# An antibody interface with an AlpA family regulator

## The target surface

The binder covers a patch of an AlpA family phage regulatory protein from Xanthomonadaceae, where helices bearing leucine, tyrosine and lysine side chains adjoin a basic loop.

Target sequence: MSSIPANNWALHSYPTDGSRTYPPDTMLRLNQVCEITGKKKSSLYKAIADGEFPEPKKIGKRAVAWSANVVFQWVAERPSAR

Starting antibody Fv: VH: QVQLQESGAEVMKPGASVKISCKATGYTFTKYDMEWMKQRPGGGLEYIGEITPSSGKTYYNEKFKGKATFTADTSSNTAYMQLSSLTSEDSAVYYCAREKDQLDYWGQGTTLTVSS VL: DIELTQSPATLSVTPGDSVSLSCRASQSGDNFVHWYQQKSHEPPRLLIKYESQLQSGIPSRFSGSGSGTDFTLSINSVETEDFGMYFCGQSSDNTITFGGGTKLEIK

Binder residues are marked HC (heavy chain) or LC (light chain), and unmarked residues belong to the target. Numbering is sequential along each chain rather than following an antibody scheme. All structures and outcomes here come from computation, not from measurements of binding. Each candidate is built from, and compared with, the best design so far, called the reference.

## CDR-L1 and the acidic heavy-chain residues

Candidate 1 changes LC Asp30 to Tyr and LC Phe32 to Ala. Both original residues rest on Leu30, and the phenylalanine also meets Lys41 and Tyr45. The pair is computed to be unfavorable. No reliable pose emerges, so the added bulk at one position cannot be separated from the lost packing at the other.

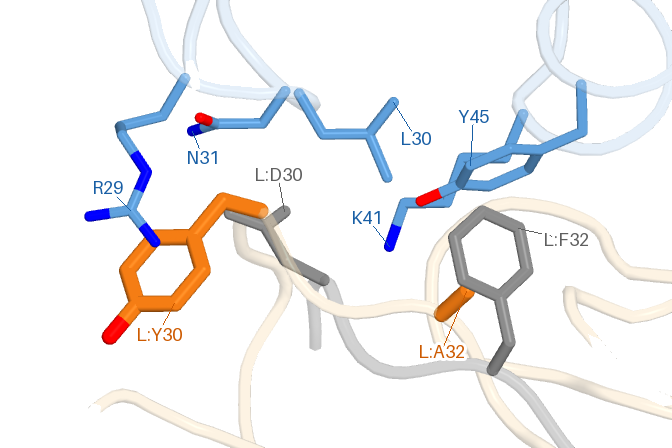
LC Asp30 to Tyr and LC Phe32 to Ala near Leu30, Lys41 and Tyr45, with old side chains gray, new ones orange and target residues blue. Here and below, any dashes link polar atoms that lie close in one sampled model; the description keeps to bonds found in a majority of the models.

Candidate 2 combines HC Asp33 to Asn, LC Asn31 to His and LC Glu51 to Gln. The two acids form salt bridges with Lys61 and Lys41, respectively, while the LC Asn31 backbone hydrogen-bonds to Lys41. A weaker binder is expected. Its placement is uncertain, but neutral amides plausibly attract these lysines less than carboxylates do.

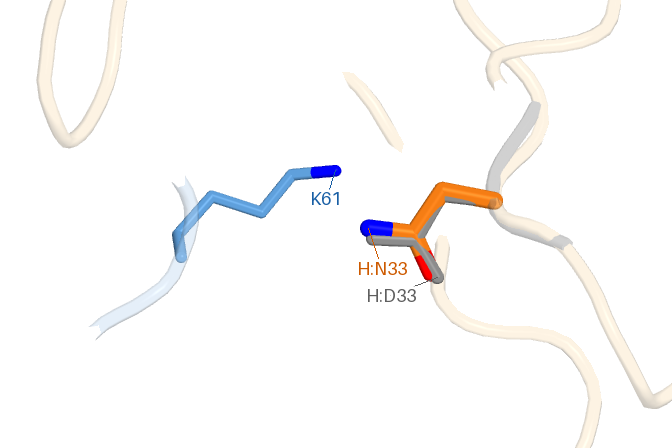
HC Asp33 to Asn near Lys61, with the variant laid onto the reference pose.

In candidate 3, the substitutions are HC Asp33 to Glu, HC Glu99 to Pro and LC Gly29 to Pro. The original acids pair with Lys61, HC Glu99 also reaches Arg62, and the glycine backbone bonds to Lys41. The set is computed to be unfavorable, with no dependable binding mode. The prolines may distort their loops, and one also removes a negative charge.

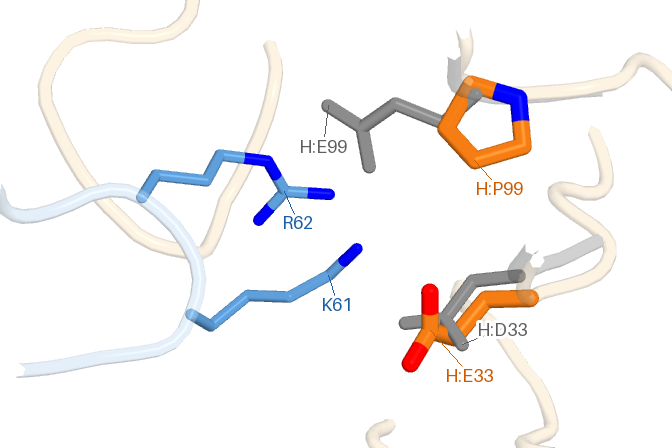
HC Asp33 to Glu and HC Glu99 to Pro near Lys61 and Arg62, overlaid on the reference pose.

Candidate 4 carries HC Glu99 to Asp, LC Phe32 to His and LC Asp93 to Ile. These alter, in turn, a partner of Lys61 and Arg62, the ring against Leu30, Lys41 and Tyr45, and an acid that only grazes the basic loop. It is expected to bind more weakly. The pose is unresolved, though shortening one acid and removing another could impair charge pairing.

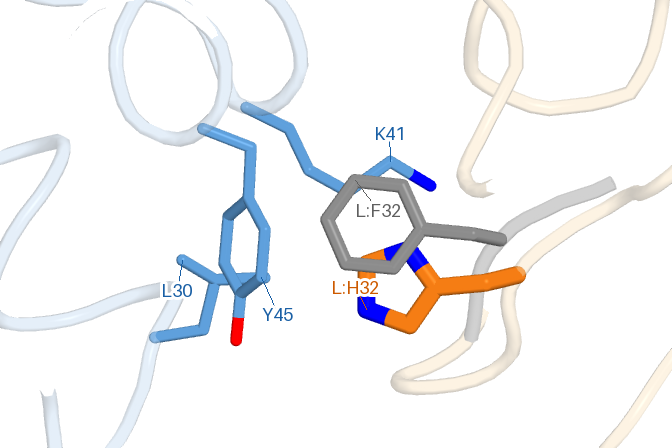
LC Phe32 to His near Leu30, Lys41 and Tyr45, overlaid on the reference pose.

Candidate 5 introduces aromatic rings through HC Asp33 to Tyr, LC Gly29 to Trp and LC Asp30 to Tyr, at positions touching Lys61, Lys41 and Leu30, respectively. The computed effect is unfavorable. The antibody cannot be placed with confidence, perhaps because it loses negative charge while crowding CDR-L1.

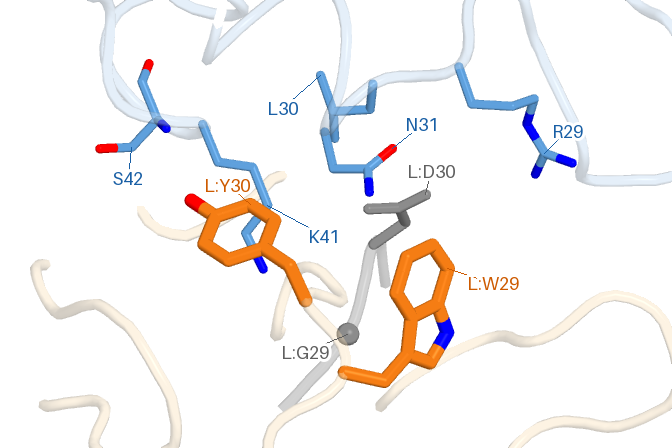
LC Asp30 to Tyr and LC Gly29 to Trp near Leu30, Asn31 and Lys41, overlaid on the reference pose.

Candidate 6 joins LC Asp30 to Tyr, beside Leu30, with LC Ser52 to Thr and LC Ser92 to Gly, where the serines merely brush Ser42 and Arg62. The expected result is a weaker binder, without a settled pose. Suspicion falls on the recurring tyrosine, although it has not been tried alone.

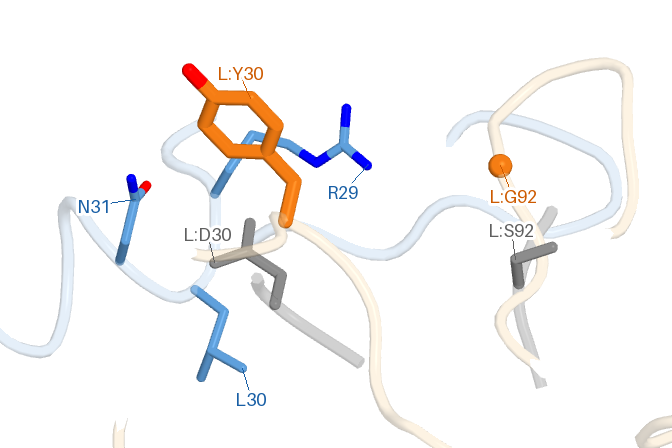
LC Asp30 to Tyr and LC Ser92 to Gly, with Arg29, Leu30 and Asn31 drawn.

Candidate 7 makes the substitutions HC Asp33 to Pro, LC Asn31 to His and LC Phe32 to Trp. They affect a salt bridge to Lys61, a backbone bond to Lys41 and the packing around Tyr45. Together they are computed to be unfavorable. No trustworthy pose is available, but lost charge and an oversized ring are both possible causes. The starting design remains the reference.

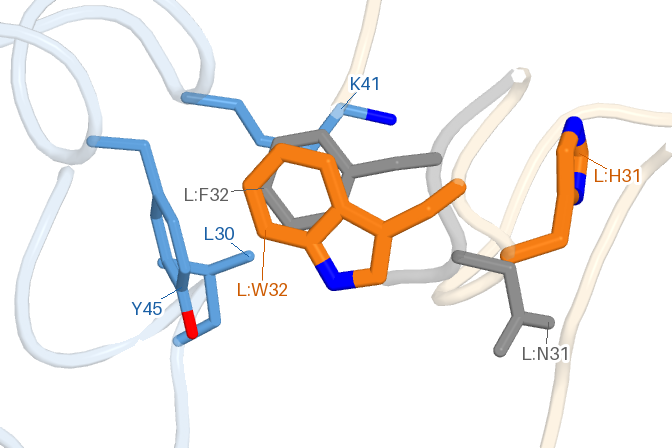
LC Phe32 to Trp and LC Asn31 to His near Leu30, Lys41 and Tyr45, overlaid on the reference pose.

## CDR-H3 and the Arg62 loop

Candidate 8 changes HC Tyr59 to Asn, HC Gln102 to Lys and HC Asp104 to Leu, none of which begins with a steady target contact. It is expected to be a stronger binder and becomes the reference. HC Asn59 lies against Lys61, while HC Lys102 packs on Tyr45 and hydrogen-bonds to the Arg62 backbone. HC Leu104 makes no lasting contact.

The surrounding pairs rearrange. HC Asp33 switches from Lys61 to Lys58, HC Glu35 releases Lys61, HC Glu50 shifts its packing to Arg62, and HC Lys31 gains a salt bridge to Glu55. The benefit may reflect this reseating as a whole and cannot be assigned to one substitution.

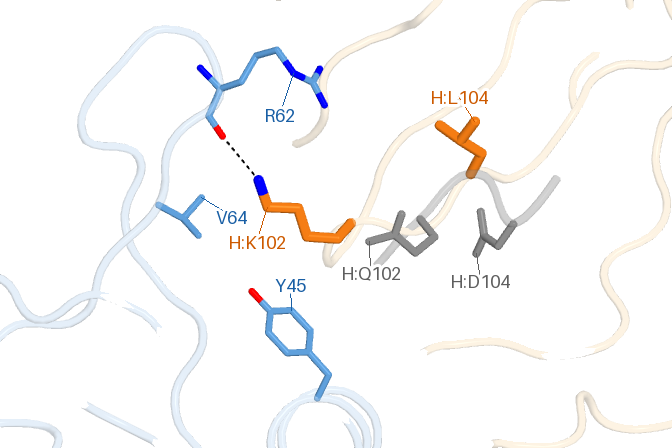
HC Gln102 to Lys and HC Asp104 to Leu with Tyr45, Arg62 and Val64, the old binder laid onto the new pose.

Candidate 9 tests HC Lys102 to Asp with LC Ser91 to Tyr and LC Ser92 to Trp. All three sit by Arg62: the lysine bonds to its backbone, LC Ser91 grazes it, and LC Ser92 bonds to it through the binder's main chain. The combination is computed to be strongly unfavorable, and the pose becomes indeterminate. Aspartate cannot replace lysine as a hydrogen-bond donor, and the rings may obstruct the arginine.

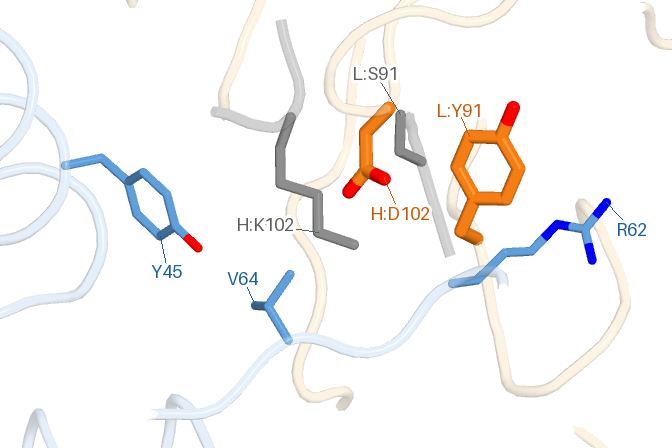
HC Lys102 to Asp and LC Ser91 to Tyr near Tyr45, Arg62 and Val64.

## The light chain against the helices

In candidate 10, the substitutions are LC Asp30 to Asn, against Leu30, and LC Tyr50 to Trp, against Ser42 and Tyr45. The pair is computed to be favorable, and both are carried forward. LC Asn30 hydrogen-bonds to the backbone of target Asn31, and the larger ring extends to Lys46 and Ala49, although LC Gln53 loses a bond to the Ser42 backbone. Either the amide or the broader packing could account for the gain.

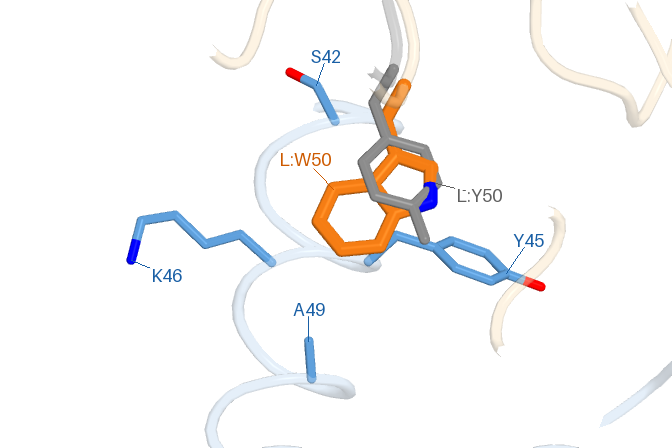
LC Tyr50 to Trp beside Ser42, Tyr45, Lys46 and Ala49.

Candidate 11 combines LC Phe32 to Val, LC Trp50 to Tyr and LC Gln53 to Asn. The phenylalanine covers Leu30, Lys41 and Tyr45, the tryptophan spans Ser42 to Ala49, and the glutamine rests on Lys46. A stronger binder is expected, and it takes over as the reference.

LC Val32 retains only Tyr45, LC Tyr50 keeps Ser42 and Tyr45, and LC Asn53 packs on Ser42 and bonds to its backbone. HC Lys102 leaves Tyr45. Meanwhile, the LC Gly29 backbone gains bonds to target Asn31 and Lys41, and LC Asn30 gains one to the Leu30 backbone. Smaller side chains may let the light chain seat more closely.

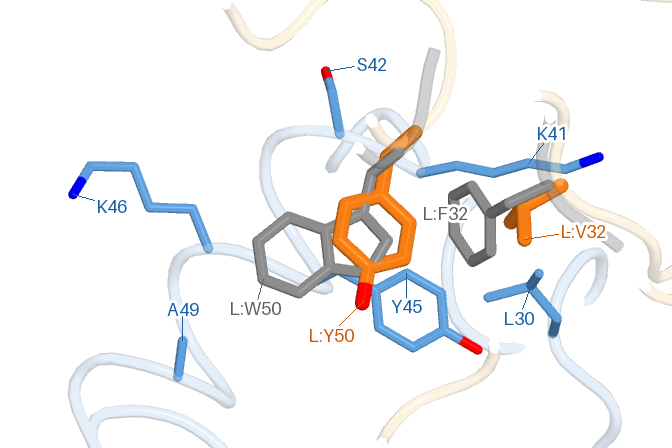
LC Trp50 to Tyr and LC Phe32 to Val among Leu30, Lys41, Ser42, Tyr45 and Lys46.

Candidate 12 changes LC Asn30 to Phe and LC Asp93 to Glu. The asparagine packs on Arg29 and Leu30 and bonds to the backbone of Leu30 and target Asn31, while the aspartate pairs with Arg29 and touches Ala63. It is expected to be a much weaker binder. LC Glu93 preserves its predecessor's contacts, but LC Phe30 only skims Leu30 and Lys41, and LC Gly29 loses its bond to target Asn31. Packing also shifts around Tyr45 and Val64. The lost hydrogen bonds are the likelier cause, consistent with the earlier results for tyrosine at LC position 30.

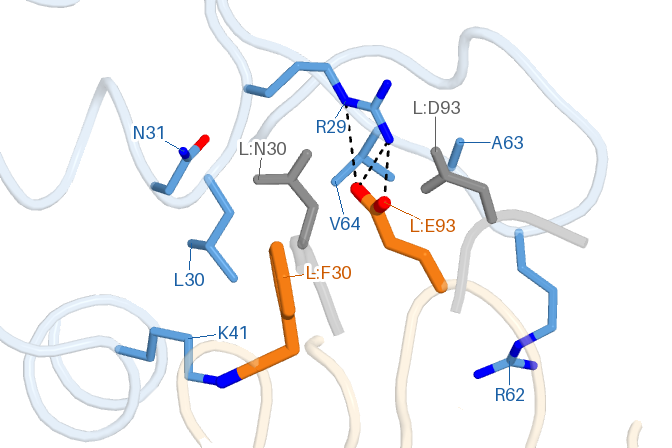
LC Asp93 to Glu and LC Asn30 to Phe near Arg29, Leu30, Asn31 and Ala63.

## Side chains around Arg62

Candidate 13 groups HC Lys102 to Val, LC Asn30 to Phe and LC Thr95 to Ser. The lysine bonds to the Arg62 backbone and packs on Val64, the asparagine engages Arg29 through target Asn31, and the threonine lightly contacts Arg62. The computed outcome is markedly unfavorable. No credible pose remains, possibly because hydrogen bonds to the target backbone are removed at separate sites.

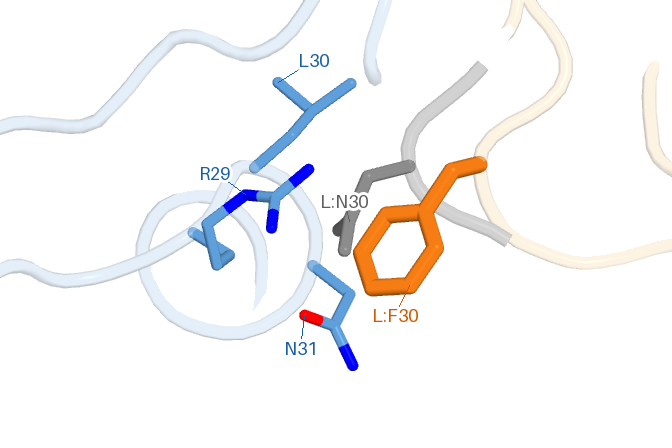
LC Asn30 to Phe beside Arg29, Leu30 and Asn31.

Candidate 14 contains HC Asp33 to Asn, HC Lys102 to Arg and LC Gly29 to Pro. The original residues engage Lys58, Arg62 with Val64, and target Asn31 with Lys41, respectively. Much weaker binding is expected, and the orientation is uncertain. Arginine preserves the charge but may fit poorly beside Arg62, although the neutralized acid or the rigid proline could equally be responsible.

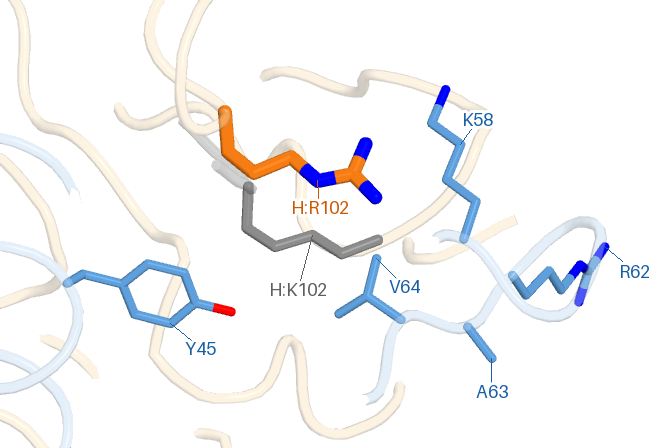
HC Lys102 to Arg near Tyr45, Lys58, Arg62 and Val64.

Candidate 15 applies HC Glu99 to Arg, LC Ser92 to Thr and LC Ile96 to Arg. These residues meet Arg62 through a salt bridge, a main-chain bond and packing, respectively. The set is computed to be highly unfavorable. LC Thr92 keeps its bond and HC Tyr47 gains one to Arg62, but both new arginines place positive charge beside that residue. Heavy-chain contacts with Lys58, Lys61 and Tyr45 disappear. Electrostatic repulsion is the probable explanation.

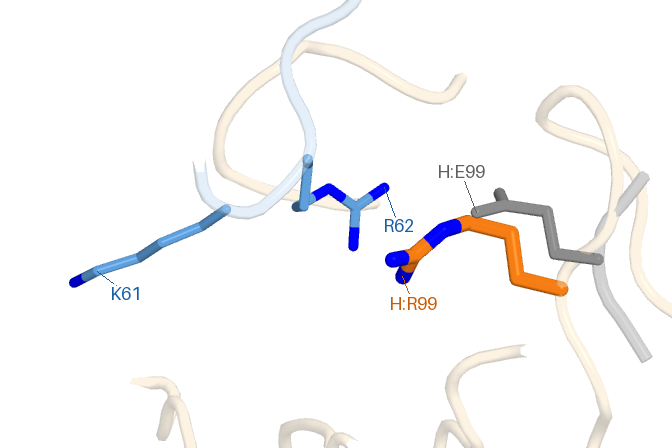
HC Glu99 to Arg beside Lys61 and Arg62.

## The resulting interface

Candidate 11 is the best design overall, with a confidently modelled interface, and is expected to be a far stronger binder than the start. It carries Asn59, Lys102 and Leu104 in the HC, and Asn30, Val32 and Asn53 in the LC.

Final sequence: VH: QVQLQESGAEVMKPGASVKISCKATGYTFTKYDMEWMKQRPGGGLEYIGEITPSSGKTNYNEKFKGKATFTADTSSNTAYMQLSSLTSEDSAVYYCAREKDKLLYWGQGTTLTVSS VL: DIELTQSPATLSVTPGDSVSLSCRASQSGNNVVHWYQQKSHEPPRLLIKYESNLQSGIPSRFSGSGSGTDFTLSINSVETEDFGMYFCGQSSDNTITFGGGTKLEIK

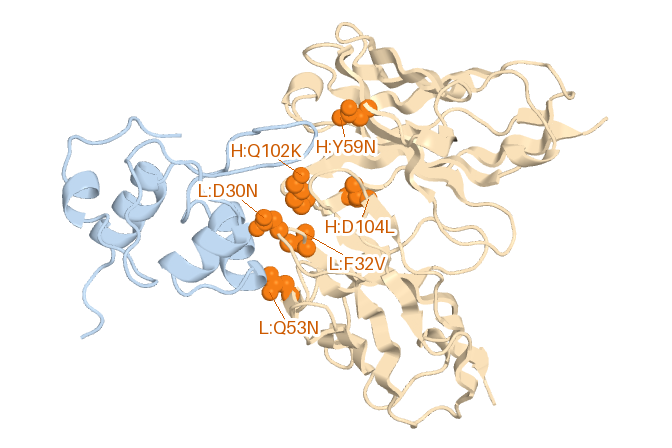
The final complex, with the target pale blue, the binder pale orange and side chains that differ from the start as orange spheres.

Because every candidate combines substitutions, preferences at single positions remain inferences. The predictions favor acids facing the target's basic residues: HC Glu35, HC Glu50 and HC Glu99 at Arg62, HC Asp33 at Lys58, LC Glu51 at Lys41 and LC Asp93 at Arg29. LC Ile96 supplies nonpolar packing against Arg62, and HC Asn59 rests on Lys61. HC Lys102 is accommodated near Arg62 despite its charge, apparently because it reaches the backbone and lies on Val64.

Along the helices, the predictions favor compact residues that hydrogen-bond, namely LC Gly29, LC Asn30 and LC Asn53, with moderate packing on Tyr45 from LC Val32 and LC Tyr50. They disfavor aromatic rings at LC position 30, proline or tryptophan at LC position 29, replacement of HC Asp33 or HC Lys102, and additional arginines or bulky rings around Arg62.